A binder for this site on a DUF6985 domain-containing protein from Bacillota had to cover methionine, leucine and tyrosine side chains set among lysines and acidic residues. Nonpolar groups gain by escaping water, whereas charged groups resist burial unless they are given partners, and this surface presented both kinds together. The candidate was an antibody Fv, and a script chose its substitutions. All structures and binding outcomes described here were computed by a model, and none was measured experimentally.

The target sequence was: MNKQKIKIWGRSFDLPVMIKEYDNNGATDVQKDACSKMGDGSILWDSSKDGVEKYIIKNGLKENGIKEVDNIFKYVMPKSIYIPQTSKRTVGILCDYKFDKEHGLAIVFENEKYKKVGLEDIII

The starting Fv was: VH: EVQLLESGGGLVQPGGSLRLSCAASGFTLSRYIMNWVRQAPGKGLEWVSSIISLVGFIYYADSVKGRFTISRDNSKNTLYLQMNSLRAEDTAVYYCAGKKLFGNRVVWGQGTTVTVSS VL: DIQMTQSPSSLSASVGDRVTITCRSSQRDIKHVNWYQQKPGKAPKLLIFVVDWLQSGVPSRFRGSGSETDFTLTISGLQPEDSATYYCQQDLDFPYTFGGGTKVEIK

Residues are numbered sequentially along each chain, without an antibody numbering scheme.

The first design made the heavy-chain substitution F102→W in CDR-H3. The phenylalanine lay against target L94, C95, G104, L105, A106, E120 and I124. Predicted affinity decreased, and the starting Fv stayed the best design so far. Tryptophan formed a hydrogen bond to the backbone of target H103 but no longer reached C95 or A106, suggesting that the larger ring sat less comfortably in this largely nonpolar spot.

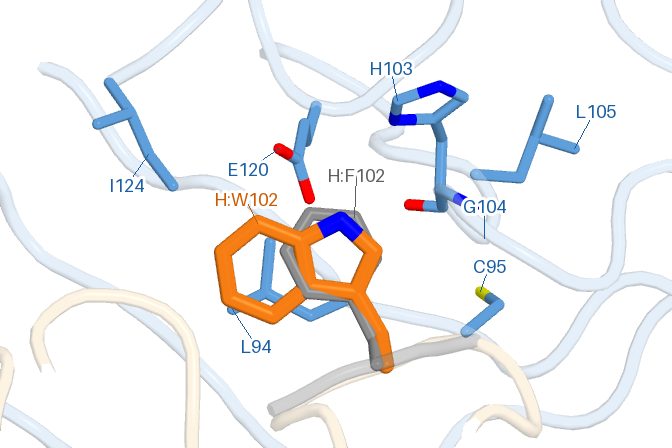
Heavy-chain F102→W is shown near target L94, G104 and L105, with the old side chain gray, the new one orange and target residues blue. Here and below, any dashes link polar atoms that lie close in one sampled model; the discussion ignores those that don't recur across predictions.

The next design combined light-chain H32→R and W53→V. The histidine in CDR-L1 touched target M77 and K79 and hydrogen-bonded to D96 and the P78 backbone, while the CDR-L2 tryptophan spread across target K74 to M77 and D96 to K98. This was a much poorer predicted binder and was discarded. The model could not place it reliably. Valine offers little of tryptophan's broad surface, and arginine might have been repelled by target K79, but the two effects could not be separated.

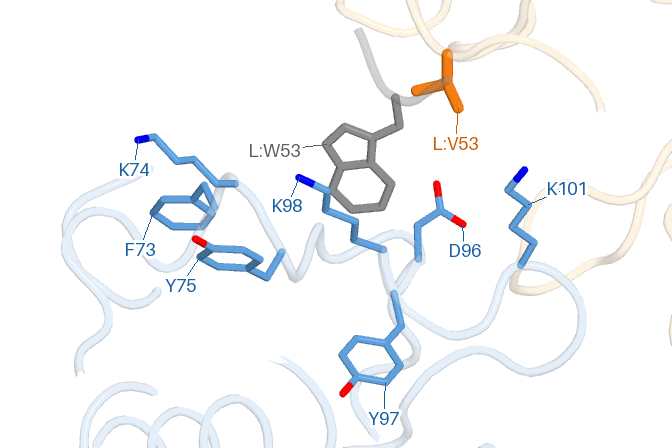
Light-chain W53→V is shown with target K74, Y75, D96, Y97 and K98.

Heavy-chain G103→E added a side chain to a CDR-H3 glycine whose backbone hydrogen-bonded to target D96. Predicted binding was sharply reduced, so glycine stayed. No dependable bound structure emerged. Glutamate may have crowded the loop, and it would have brought negative charge toward target D96 and E102.

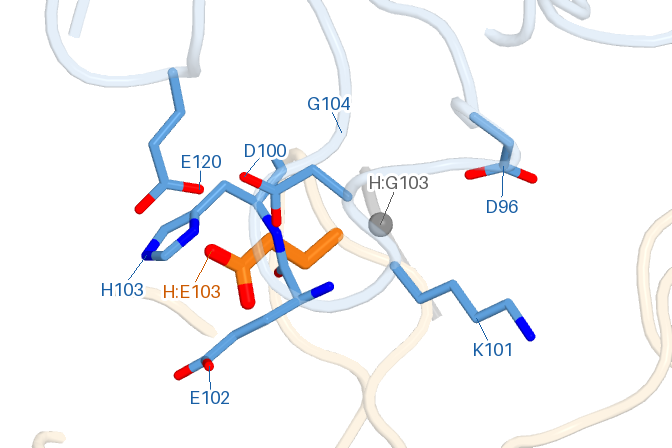
Heavy-chain G103→E is overlaid on the earlier design's pose, near target D96, E102 and H103.

Heavy-chain F57→L and N104→D were tested together. The CDR-H2 phenylalanine rested on target M1, and the CDR-H3 asparagine lay against target K101, with a hydrogen bond joining their backbones. The pair came out far behind in the prediction and was dropped. With the binding geometry uncertain, either reduced cover for target M1 or a new carboxylate near target E102 could have been responsible.

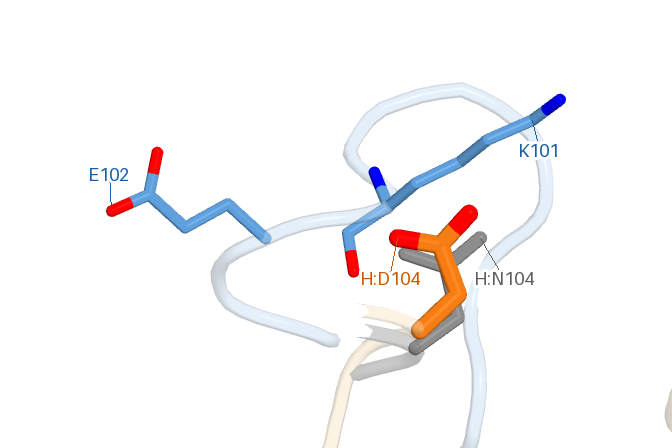
Heavy-chain N104→D is shown with target K101 and E102.

Heavy-chain N104→R then altered the same asparagine alone, again at its contact with target K101. Predicted binding was essentially unchanged, and the starting Fv was retained. Arginine still lay against K101 and hydrogen-bonded to the backbone of target K98, though the original backbone pairing was gone. One polar contact may simply have compensated for the other.

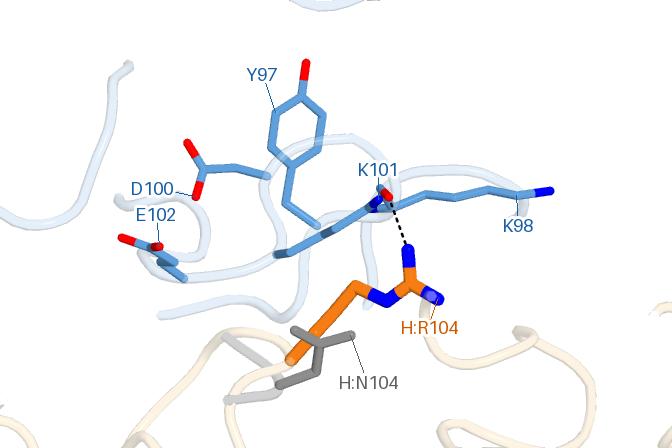
Heavy-chain N104→R is shown with target K98, K101 and E102.

Heavy-chain G103→S placed a small, neutral side chain on the glycine that bonded to target D96. By the model, this design was less likely to bind, and it was set aside. Serine touched target H103 and bonded to the E102 backbone instead, and heavy-chain F102 gained a backbone bond to target G104. However, heavy-chain K100 lost its salt bridge to target E120, while heavy-chain L101 and R31 left target M18 and I124, respectively. Together with the glutamate result, this suggested that the loop fitted best with no side chain here.

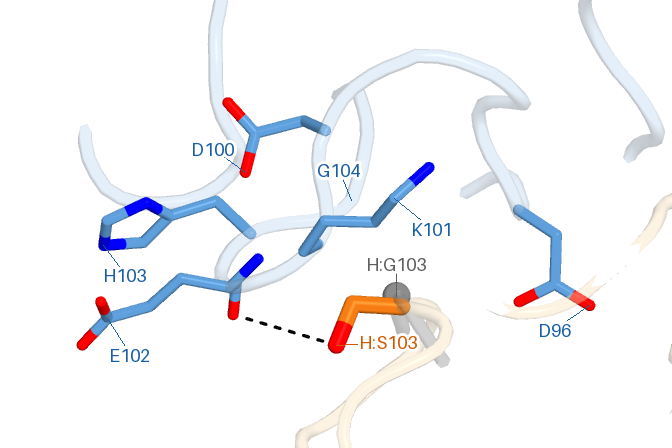
Heavy-chain G103→S is shown with target D96, E102 and H103.

In heavy-chain L101→K, the residue replaced was a CDR-H3 leucine resting on target M18. Predicted affinity fell steeply, and lysine was rejected. The model found no convincing arrangement for the complex. A plausible cause was the cost of removing water from a charged amine beside methionine, which offers no countercharge.

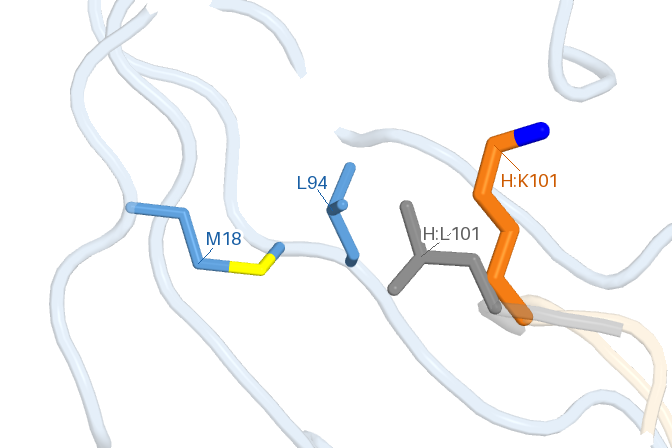
Heavy-chain L101→K is shown with target M18 and L94.

Another design paired heavy-chain Y59→W with light-chain W53→Y. The CDR-H2 tyrosine touched target M1, and the tryptophan covered the patch around target Y75 and Y97 while bonding to the K74 backbone. Predicted binding was greatly reduced, leaving the starting Fv in place. Although both positions remained aromatic, the complex could not be modelled with confidence. Ring size and shape may have mattered, but light-chain W53 was never changed alone, so its role remained an inference.

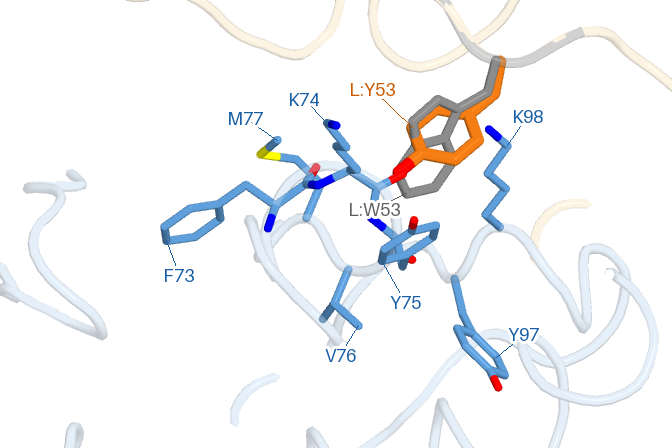
Light-chain W53→Y is overlaid on the earlier design's pose, near target K74, Y75, M77 and Y97.

Heavy-chain R105→K exchanged one basic residue for another in CDR-H3. Arginine formed a salt bridge with target E102 and a backbone hydrogen bond with target K101. The design came out about level in the prediction and was not adopted. Lysine kept the backbone bond and still lay against E102, but without the salt bridge. That particular ion pair therefore seemed dispensable, at least while positive charge remained.

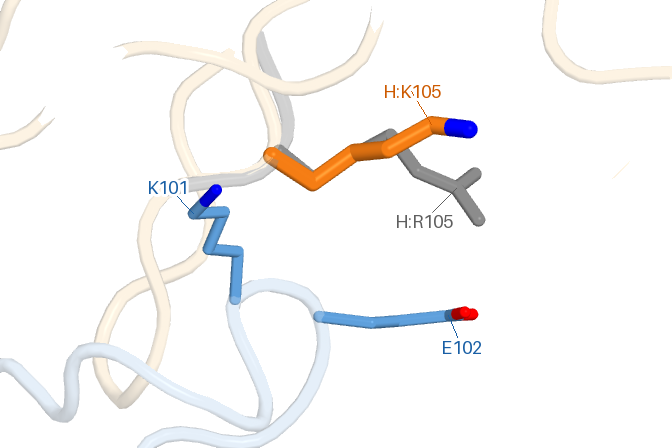
Heavy-chain R105→K is shown with target K101 and E102.

Light-chain K31→S shortened a CDR-L1 residue that touched target M77 and lay against the similarly charged target R11. The result was a better predicted binder and became the best design so far. Serine kept the M77 contact and stayed clear of R11. Relief of charge repulsion was the likely benefit, apparently outweighing the loss of the bond between light-chain H32 and the target P78 backbone.

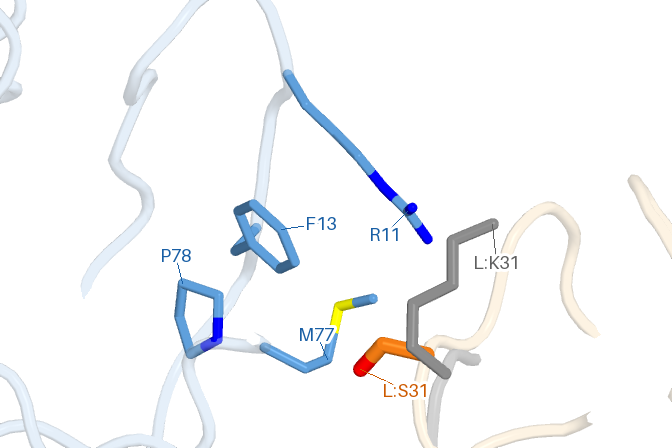
Light-chain K31→S is shown with target R11 and M77.

On that background came heavy-chain F102→L. The phenylalanine now contacted target L94, C95, H103, G104, L105, E120 and I124. Predicted affinity increased, and leucine was carried forward. It made a more limited set of contacts, with target L94, C95 and G104, so added contact could not explain the gain. The predicted order of leucine over phenylalanine over tryptophan suggested a confined space that accepted a smaller nonpolar group with less strain.

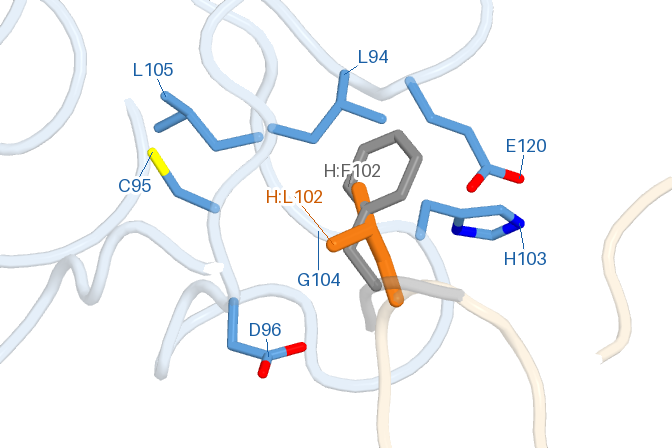
Heavy-chain F102→L is shown with target L94, C95 and G104.

Light-chain S31→D and H32→Y were then introduced together. Serine touched target M77, while histidine touched M77 and K79 and hydrogen-bonded to target D96. This design came out behind in the prediction, and neither substitution was kept. Aspartate nevertheless formed a salt bridge with target R11, and tyrosine preserved the D96 bond while adding contact with P78 and a bond to the M77 backbone. These contacts did not account for the decline. The bulk of tyrosine or the dehydration of aspartate might have offset them.

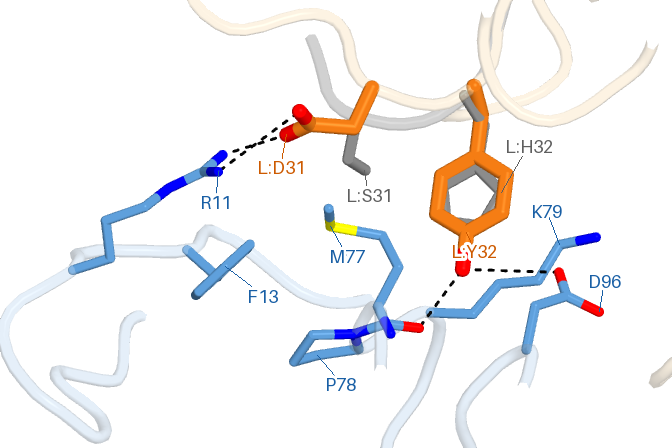
Light-chain S31→D and H32→Y are shown with target R11, M77, K79 and D96.

Heavy-chain K100→H and L101→V changed adjacent CDR-H3 residues. Lysine formed a salt bridge with target E120 and bonded to the E102 backbone, and leucine touched target M18. Predicted binding was improved, making this the best design so far. Histidine hydrogen-bonded to E120, and valine retained M18. Elsewhere, heavy-chain R31 gained a bond to the target I124 backbone, heavy-chain V55 reached target I19, and heavy-chain L102 traded target C95 for L105. Heavy-chain R105 gave up its salt bridge to target E102 and now paired with E120. The shorter side chains may have let the loop settle differently, though neither could be credited alone.

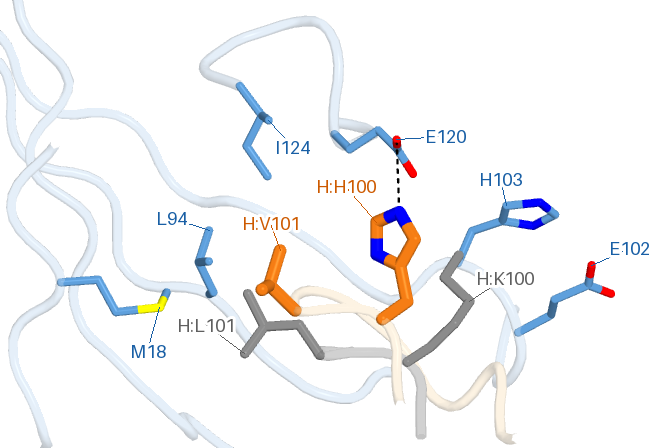
Heavy-chain K100→H and L101→V are shown with target M18, E102 and E120.

Heavy-chain R105→L was made in this new setting, where arginine paired with target E120, lay against E102 and H103, and bonded to the E102 backbone. By the model, the design was far less likely to bind, and arginine stayed. Leucine made only a backbone bond to target K101. The recently gained contacts with target I124 and I19 vanished, as did that between heavy-chain V101 and target M18. Since lysine had been tolerated earlier, the acidic surroundings appeared to favor a long, positively charged side chain.

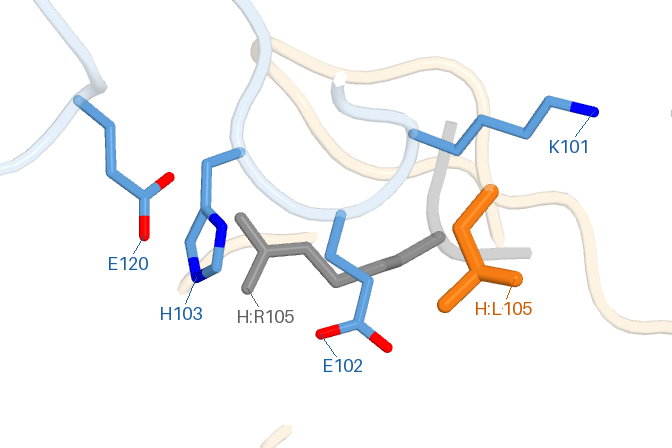
Heavy-chain R105→L is shown with target E102, H103 and E120.

Light-chain F49→L altered a framework residue whose ring lay against target K101. Predicted affinity decreased markedly, and the substitution was abandoned. Leucine lost K101 and only grazed target D96. As in the preceding design, heavy-chain contacts with target I124, I19 and M18 were lost, and a new salt bridge from heavy-chain K99 to target D96 did not compensate. An aromatic face suits a lysine side chain, and this one may have helped to orient the whole Fv.

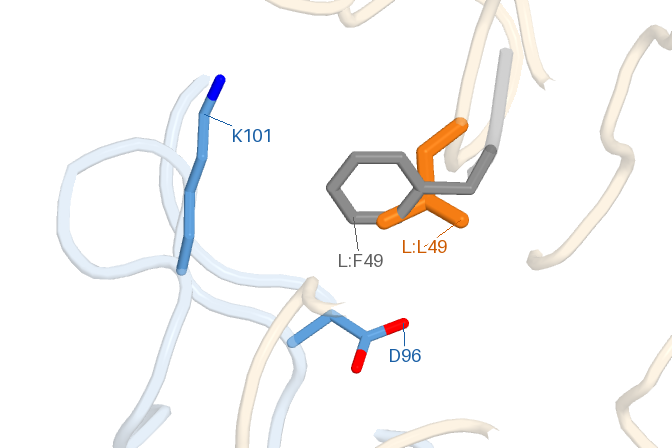
Light-chain F49→L is shown with target D96 and K101.

Heavy-chain I52→G and V55→K were combined in CDR-H2. Both original residues touched target M18, and the valine also reached I19. This was a far poorer predicted binder and was not retained. Its position on the target was unresolved. Glycine would have removed nonpolar cover, and lysine would have put charge near target M18 and K20, so either could have been damaging.

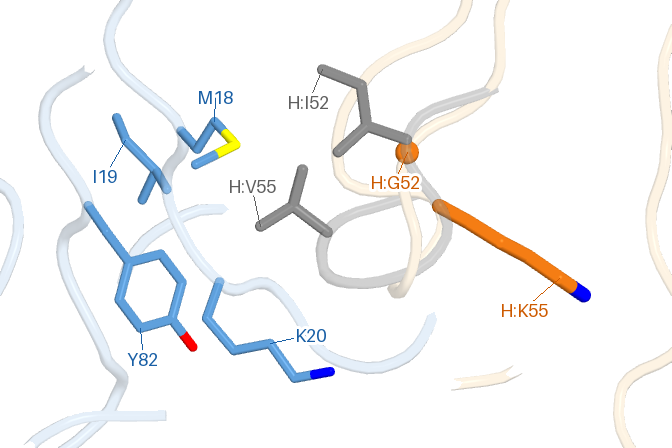
Heavy-chain I52→G and V55→K are overlaid on the earlier design's pose, near target M18, I19 and K20.

The best design overall carried light-chain K31→S and heavy-chain K100→H, L101→V and F102→L. It was a far better predicted binder than the starting Fv, and its interface was modelled with confidence.

Its sequence was: VH: EVQLLESGGGLVQPGGSLRLSCAASGFTLSRYIMNWVRQAPGKGLEWVSSIISLVGFIYYADSVKGRFTISRDNSKNTLYLQMNSLRAEDTAVYYCAGKHVLGNRVVWGQGTTVTVSS VL: DIQMTQSPSSLSASVGDRVTITCRSSQRDISHVNWYQQKPGKAPKLLIFVVDWLQSGVPSRFRGSGSETDFTLTISGLQPEDSATYYCQQDLDFPYTFGGGTKVEIK

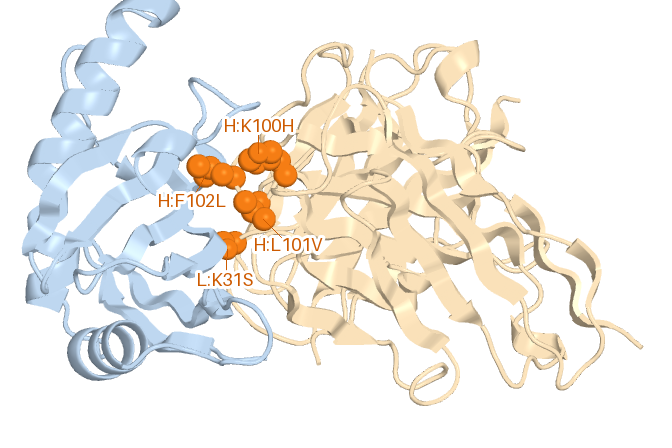
The final complex is shown with the target pale blue, the binder pale orange and the side chains that differ from the start as orange spheres.

The predictions favored compact nonpolar residues at the heart of the interface, with heavy-chain L102 against target L94 and L105, and heavy-chain V101, I52 and V55 around target M18. They favored glycine at heavy-chain 103 and an aromatic ring at light-chain 49 against target K101. Light-chain W53 and H32 also appeared worth keeping, although that evidence came only from paired substitutions. The acidic region around target E102, E120 and D121 was best met by basic or hydrogen-bonding residues, namely heavy-chain R31, H100 and R105, while a small neutral residue at light-chain 31 suited the neighborhood of target R11. The features to avoid, by the model, were charge beside target M18, lysine against target R11, extra bulk at heavy-chain 102 or 103, and a nonpolar replacement for the positive charge at heavy-chain 105.